Student: What stands out on this target surface?

Tutor: A tyrosine on a helix, with a glutamate close to it in sequence and greasy side chains around both. An aromatic ring beside an acid gives a binder two quite different things to satisfy. The target is the UPF0250 protein GNH96_02860 from Methylococcus. Every structure and every verdict on binding here is computed; none of it comes from an experiment.

Student: Here are the sequences we start from, with the binder being a nanobody.
Target: MSLDELLDFPCEFPIKVFGSAEGGFAASVEAAVRLAAPELEEVSVTVRASGGGRFVAVTVTITASSQAQIEAIYGRIGTLPGVLMVL
Starting binder: QVQLVESGGGLVQAGGSLRLSCTASGRTSSIAIMAWFRQAPGKERDRVSAIFWSIGSTWYHDSVKGRFTISRDNAKNTVYLQMNSLKPEDTAVYYCAALAITNGGFDFLRIYWGQGTQVTVSS

The two are predicted to dock like this:
């Protein structure tokens, strides 16, 4: 069963990244998304503090075009320093 | 590993309601999407509804919009499908599915399925 059977592309796809509250983390996440999927035009980014301020939850919402695009994005985010979890 | 167990199916008269539940266990922190599918006899499996676990965004097939509602209880790792105004054509086995994000492997996405629960709507 492939993701194409679960989702109708193109579709809005939110990616949540939990990680370090150090400066620049959200920018690094957005940069990773754009590097993995350079065809993206709009990328929505929101940030919320977590863990008493030691961590942040970064939500990057894209218009996803394929399973391969999503996998490339998750793959690149997973290599970033400071990432605790990606959803 | 994620395991999914559905419940709440049964026999109901047309116009009635049922609430299905799907409880996830195992590595539930990796779940990104929970969804309901259904398969009627002699037909292919169809998507019914889905919910993005982290933000609560929902999707519905046109045939169930306004009648079915998907919702979640994060504390119980449970997704619900409230089915109202049921019709005989809603008769099917309903399956819960979960899309999980796996870190560090060749496949970053994995889909898990429940065993299914029968819903029968009599006229």
């Amino acid at each position: 069963m492939s993701l194409d059977e679960l989702l109708d592309f193109p579709c809005e796809f939110p990616i949540k990244v939990f990680g370090s509250a150090e400066g620049g983390f959200a920018a690094s996440v957005e940069a990773a998304v754009r590097l993995a999927a350079p065809e993206l035009e709009e990328v929505s980014v929101t940030v919320r503090a977590s863990g008493g301020g030691r961590f942040v939850a970064v939500t990057v919402t894209i218009t996803a075009s394929s399973q391969a695009q999503i996998e490339a994005i998750y793959g690149r985010i997973g290599t970033l320093p400071g990432v605790l979890m990606v959803l | 590993q994620v395991q999914l167990v559905e419940s709440g199916g049964g026999l109901v008269q047309a116009g009635g309601s049922l609430r299905l539940s799907c409880t996830a266990s195992g590595r539930t922190s990796s779940i990104a999407i929970m969804a309901w599918f259904r398969q009627a006899p002699g037909k292919e499996r169809d998507r019914v509804s889905a919910i993005f676990w982290s933000i609560g965004s929902t999707w519905y097939h046109d045939s169930v919009k306004g009648r079915f509602t998907i919702s979640r209880d994060n504390a119980k790792n449970t997704v619900y499908l409230q089915m109202n105004s049921l019709k005989p054509e809603d008769t099917a086995v309903y399956y819960c599915a979960a899309l999980a994000i796996t870190n560090g492997g060749f496949d970053f996405l994995r889909i898990y399925w429940g065993q299914g629960t029968q819903v029968t709507v009599s006229s």

Tutor: So the tyrosine is Y74 and the glutamate E71, both on the target. The starting binder has no reliably predicted placement, so its contacts can't be described yet. It is our first working design.

Student: The first mutant carries S29W in CDR1 and S54Y in CDR2. What happens?

Tutor: Predicted binding stays about the same, so the starting binder remains the working design. In the mutant's model, W29 finds no lasting contact with the target, while Y54 rests against the target's L87. With no trustworthy starting pose, there is no contact to compare that with. Perhaps one more aromatic touching a leucine is too little to matter.

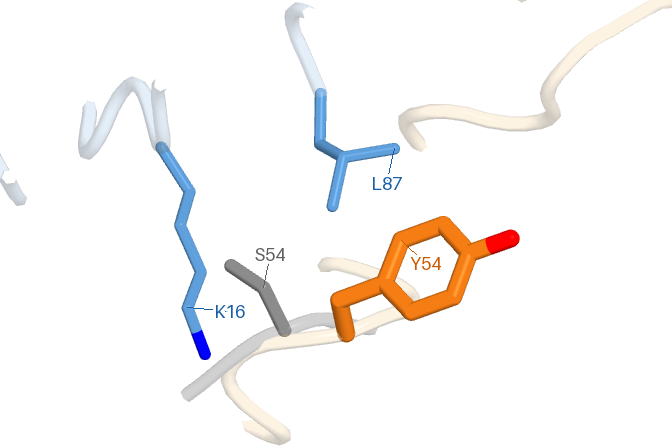
S54Y beside target residues K16 and L87, with the old side chain in gray, the new one in orange and the target's residues in blue. These views use one predicted model apiece and draw its polar contacts as dashes; some don't hold up in repeat predictions, and the text doesn't count them.

Student: Next, two mutations in CDR3: I101V and N103L.

Tutor: This pair is favored by the calculation, and both mutations are carried forward. V101 now sits against the target's Y74, and L103 against V86 on a strand. The old contacts are unknown, but swapping polar asparagine for leucine plausibly suits a greasy neighbor like V86. Since the two came together, neither can claim the gain.

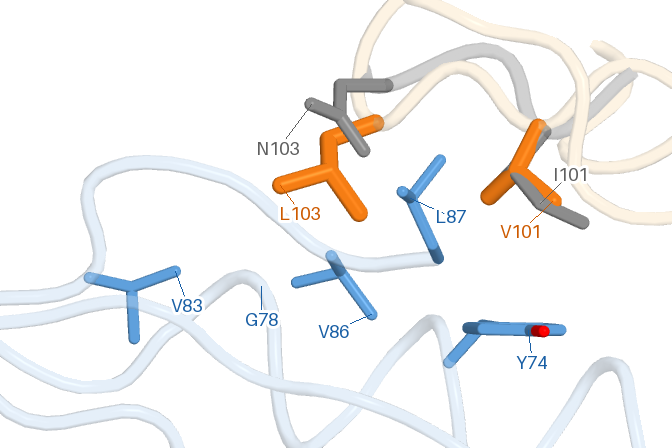
I101V and N103L, shown with target residues Y74, G78, V83, V86 and L87.

Student: Then W53F in CDR2 together with I111L near the end of CDR3?

Tutor: Predicted binding is stronger again, and both mutations join the working design. The local contacts don't explain it: residue 53 has no steady target contact before or after, and residue 111 goes from resting on M1 to only grazing M1 and S2. The gains lie elsewhere on the binder. A32 now meets L87, the side chain of S54 hydrogen bonds to the backbone of P14, and the backbone of S54 hydrogen bonds to K16. Which mutation matters, we can't tell.

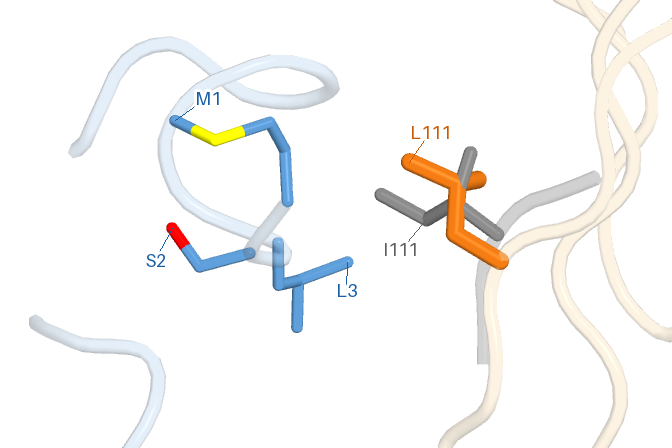
I111L near target residues M1, S2 and L3.

Student: What about F108L, also in CDR3?

Tutor: It is predicted to be advantageous, and it stays. F108 lay against the target's G75; L108 lies against E71 and Y74 instead. Leucine is smaller than phenylalanine and not aromatic, which may let it settle better beside the tyrosine.

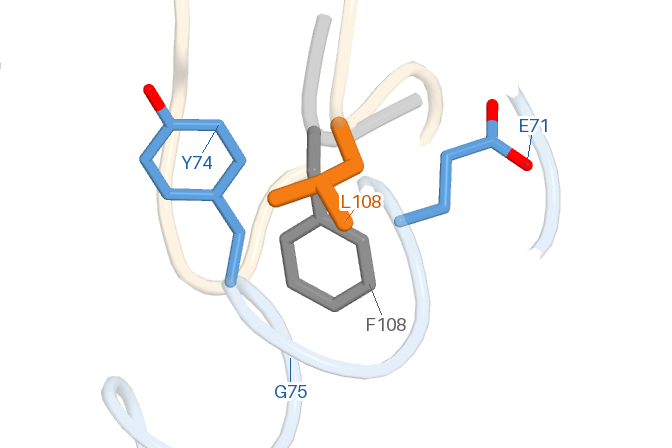
F108L with target residues E71, Y74 and G75.

Student: And its neighbor in CDR3, with L109D?

Tutor: That is predicted to be severely damaging, so the working design keeps L109. The leucine covered E71 and Y74. D109 hydrogen bonds to the target's Q67, but it also puts a negative charge close to negative E71, and the likely cost is repulsion plus lost greasy contact. Elsewhere, R47's side chain gains a hydrogen bond to the backbone of L7 and L108 reaches I70, while L103 loses G78.

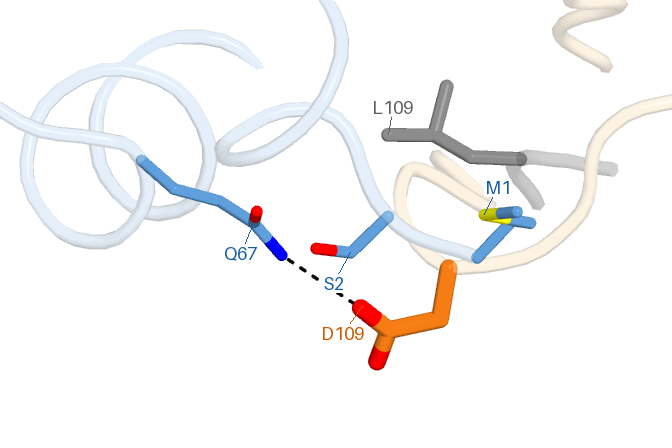
L109D with the old binder laid onto the new pose, near target residues M1, S2 and Q67.

Student: Now CDR1, with A32I.

Tutor: The calculation favors it, and I32 enters the working design. A32 touched only L87; I32 touches L87 and Y74. A larger greasy side chain probably covers more of this nonpolar patch than alanine can.

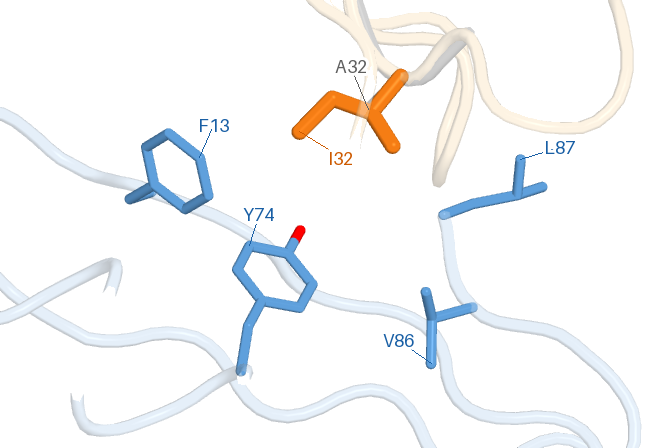
A32I with target residues F13, Y74, V86 and L87.

Student: The next mutant pairs I31V in CDR1 with S54I in CDR2.

Tutor: Predicted binding is weaker, and neither mutation is kept. I31 had only a light touch on L87, and V31 has no steady contact. At 54, serine's side chain hydrogen bonded to the backbone of P14, its backbone hydrogen bonded to K16, and it rested on L87. I54 keeps contact with P14, K16 and L87 but has neither hydrogen bond. An isoleucine side chain can't make hydrogen bonds, which may be part of the cost. I32 also loses Y74 and I33 loses F13, while F52 trades F13 for L7 and V101 gains L87. The mutant can't separate the two mutations.

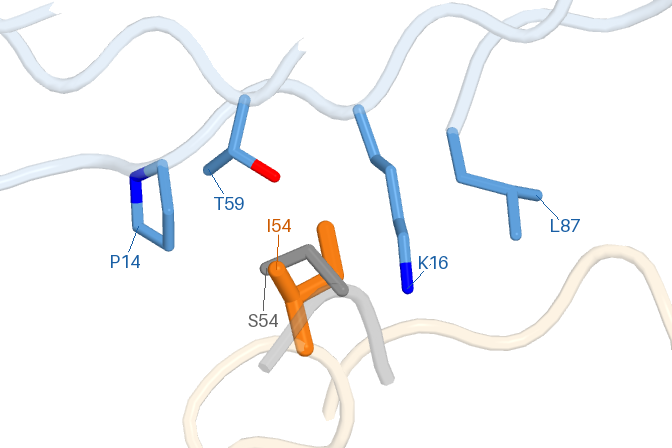
S54I with target residues P14, K16, T59 and L87.

Student: Suppose residue 108 goes back to an aromatic, with L108F.

Tutor: Predicted binding is far weaker, so L108 stays. Oddly, F108 has more local contact than the leucine: it still meets E71 and Y74, adds G75, and its backbone hydrogen bonds to E71. The losses are in other loops, where I32 leaves Y74, I33 leaves F13, and S54's side chain drops its hydrogen bond to the backbone of P14. V101 gains L87. Perhaps the bulkier ring takes its place at the neighbors' expense.

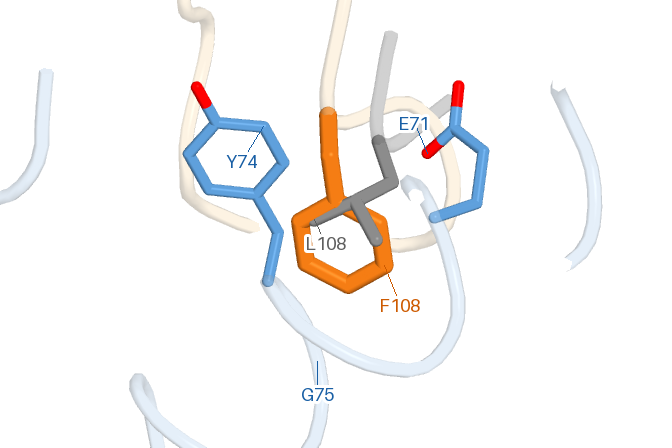
L108F with target residues E71, Y74 and G75.

Student: What does S29F do, back in CDR1?

Tutor: It is predicted to be advantageous, and F29 is carried forward. The contacts don't really say why, since neither S29 nor F29 holds steadily to the target. Around it, I32 gains F13 and I33 swaps F13 for L7. S54's side chain loses its hydrogen bond to the backbone of P14, and L103 loses Y74. So that hydrogen bond is evidently not essential to a good prediction.

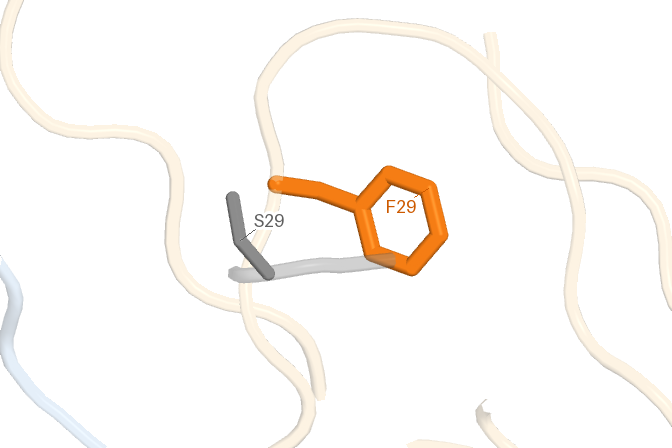
S29F with the old binder laid onto the new pose; no target residue lies close enough to be drawn.

Student: Then a double mutant: I32T in CDR1 and L99S in CDR3.

Tutor: Predicted binding drops sharply, and the working design is unchanged. I32 met F13, Y74 and L87; T32 keeps F13 and L87 but loses Y74. L99 rested on the target's L3 and L6, which S99 only grazes. Both mutations put a smaller, more polar side chain against greasy residues, a likely reason for the drop, though their shares are unknown. L109 gains L3 and L111 gains L6, while S54 loses L87 and L103 loses G78.

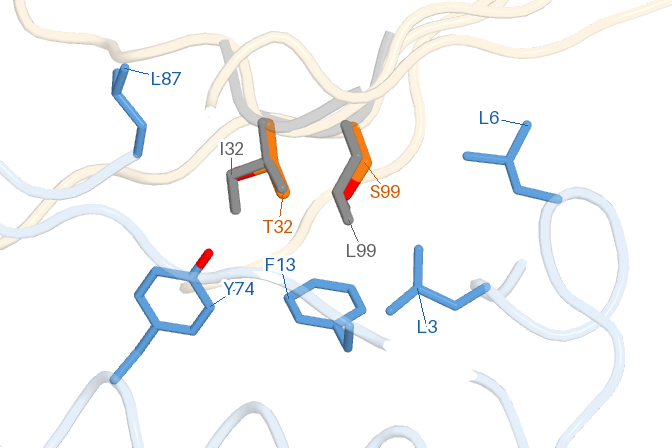
I32T and L99S with target residues L3, L6, F13, Y74 and L87.

Student: And I55S in CDR2?

Tutor: It is disfavored by the calculation, so I55 remains. Both side chains touch the target's P14, but serine is smaller and more polar, and probably offers this proline less greasy cover. Other contacts go too: the hydrogen bond from S54's backbone to K16, L103 against G78, and L108 against E71.

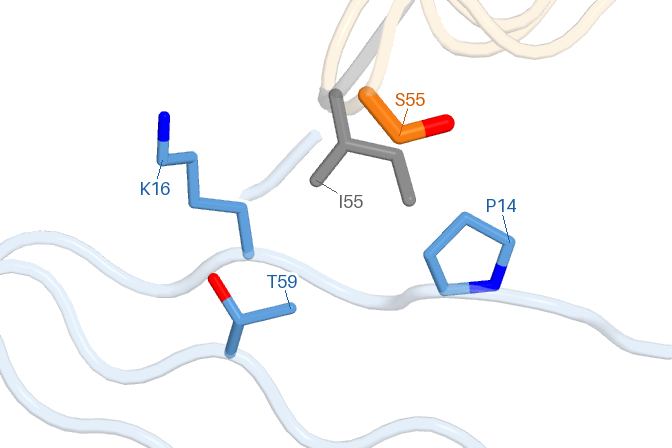
I55S with target residues P14, K16 and T59.

Student: Could L109D fare differently now that I32 and F29 are in place?

Tutor: No, it is again predicted to be severely damaging, and L109 stays. The leucine now covers I70 as well as E71 and Y74. D109 once more hydrogen bonds to Q67 and sits close to E71, so like charges remain the simplest explanation. This time R45 on the binder also loses its salt bridge with the target's E5, L99 loses L6 and L103 loses G78. L108 gains I70 and L111 gains L6.

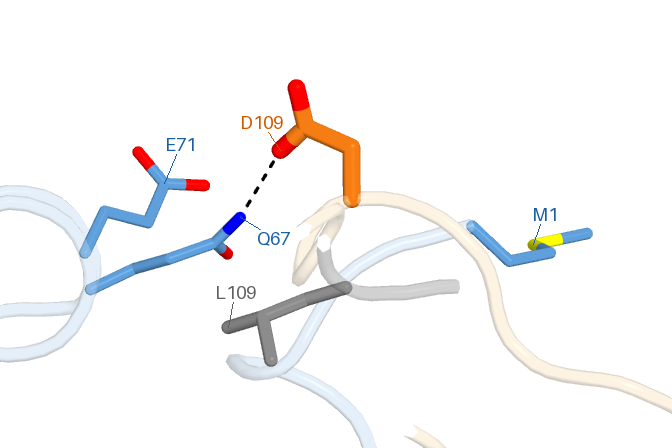
L109D in the later working design, with the old binder laid onto the new pose, near target residues M1, Q67 and E71.

Student: What if both neighbors change, as L108Y and L109P?

Tutor: Predicted binding is much weaker, and neither is adopted. Y108 keeps E71 but loses Y74; P109 keeps Y74 but loses I70 and E71. Proline is smaller than leucine, so some loss of greasy cover is expected, but the pair can't be untangled. I33 also loses L7, and S54 loses both L87 and its backbone hydrogen bond to K16, while L99 gains F13.

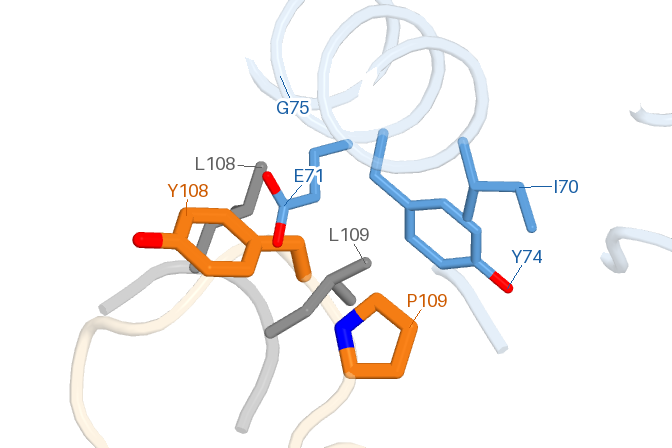
L108Y and L109P with target residues I70, E71, Y74 and G75.

Student: Next, S57Y in CDR2 with L103W in CDR3.

Tutor: The calculation puts this mutant below the working design, which stays as it is. S57 only brushed P14, whereas Y57 rests on both E12 and P14. L103 met G78 and V86; W103 keeps G78 alone. L108 also loses E71. Tryptophan may simply be too large for leucine's place, but with two mutations that is only a suggestion.

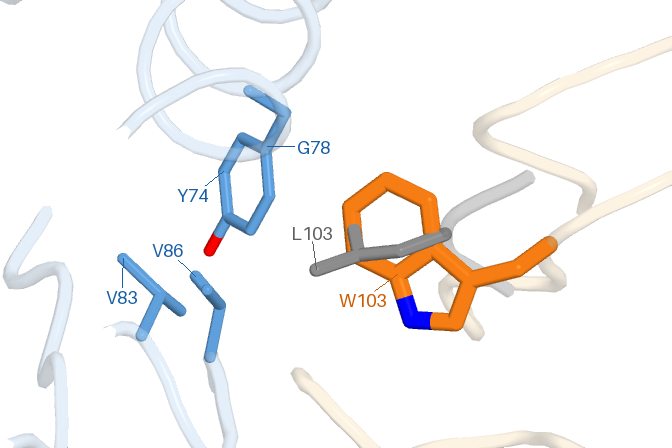
L103W with target residues Y74, G78, V83 and V86.

Student: If a negative charge was tried at 109, what about a positive one, L109R?

Tutor: This is also predicted to be severely damaging, and L109 is kept. The whole pose shifts. R109 keeps Y74 and its side chain hydrogen bonds to the backbone of V86, but it loses I70 and E71, and no salt bridge with E71 appears. A charged side chain is probably a poor replacement for leucine's greasy cover here. I32 loses F13 and Y74, and R45 loses its salt bridge with E5. S30 gains L87, F52 gains L7, and R47's side chain gains a hydrogen bond to the backbone of E5.

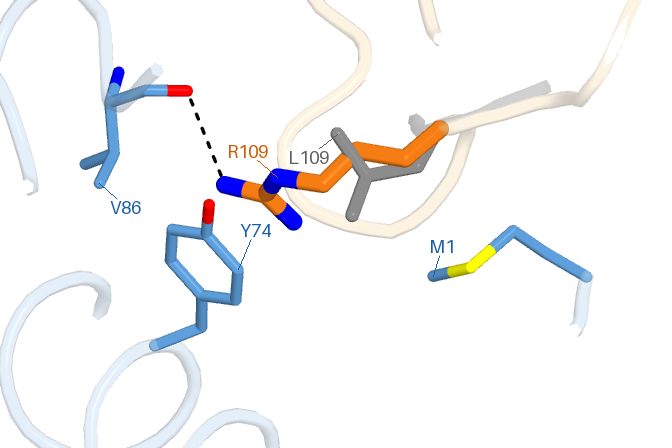
L109R with the old binder laid onto the new pose, near target residues M1, Y74 and V86.

Student: And L111A, at the end of CDR3?

Tutor: Predicted binding is weaker, so L111 stays. Both side chains rest on the target's M1, but alanine is much smaller and likely covers less of it. I33 also loses L6.

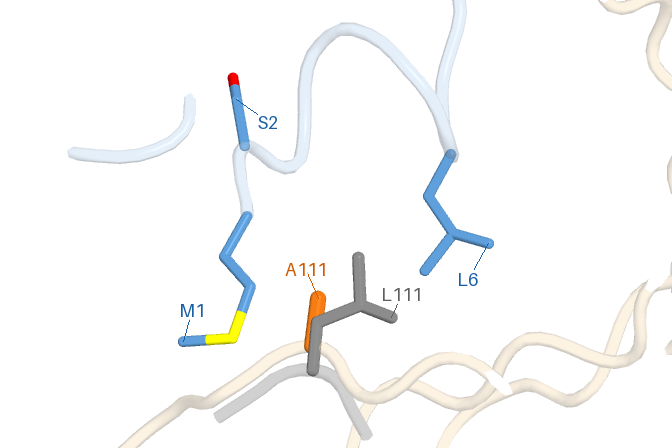
L111A with target residues M1, S2 and L6.

Student: So which design is the overall best?

Tutor: The working design as it now stands, with S29F, A32I, W53F, I101V, N103L, F108L and I111L. It is predicted to bind far better than the start, and its placement on the target is now modelled with confidence.
Final binder: QVQLVESGGGLVQAGGSLRLSCTASGRTFSIIIMAWFRQAPGKERDRVSAIFFSIGSTWYHDSVKGRFTISRDNAKNTVYLQMNSLKPEDTAVYYCAALAVTLGGFDLLRLYWGQGTQVTVSS

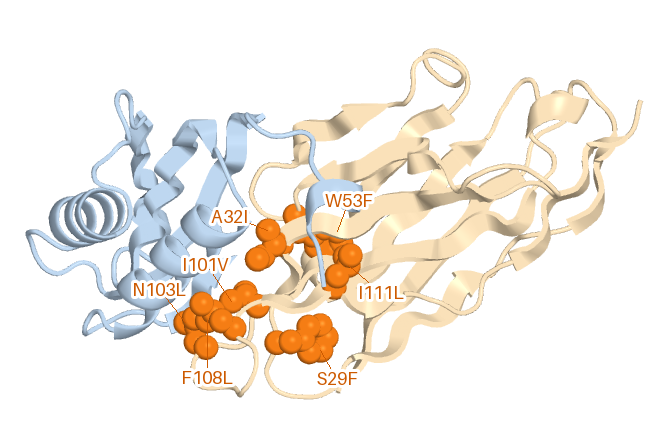
The whole final complex, with the target in pale blue, the binder in pale orange, and the side chains that differ from the start as orange spheres.

Student: What does this target want from a binder, then?

Tutor: The predictions favor greasy, well-fitted side chains around Y74. On the binder, L109 covers I70, E71 and Y74, and aspartate and arginine each fail badly there, so avoid charge of either sign. At 108, leucine beats phenylalanine in two settings; tyrosine also does poorly, though only alongside L109P. At 32, isoleucine beats alanine by reaching Y74 as well as L87.

Around that center, keep I55 on P14 and L111 on M1, since smaller side chains lose ground at both. L99 on L3 and L6, V101 on Y74, and L103 on G78 and V86 look useful too, but their mutations were only tried in pairs. The same doubt covers S54, whose backbone hydrogen bonds to K16: isoleucine there came with I31V. F29 helps without any contact to explain it.

At the edge, the target's acids suit positive charge: R45 pairs with E5 and R47 with D8. Neither arginine was mutated, so that is a reading of the final model, not a tested lesson.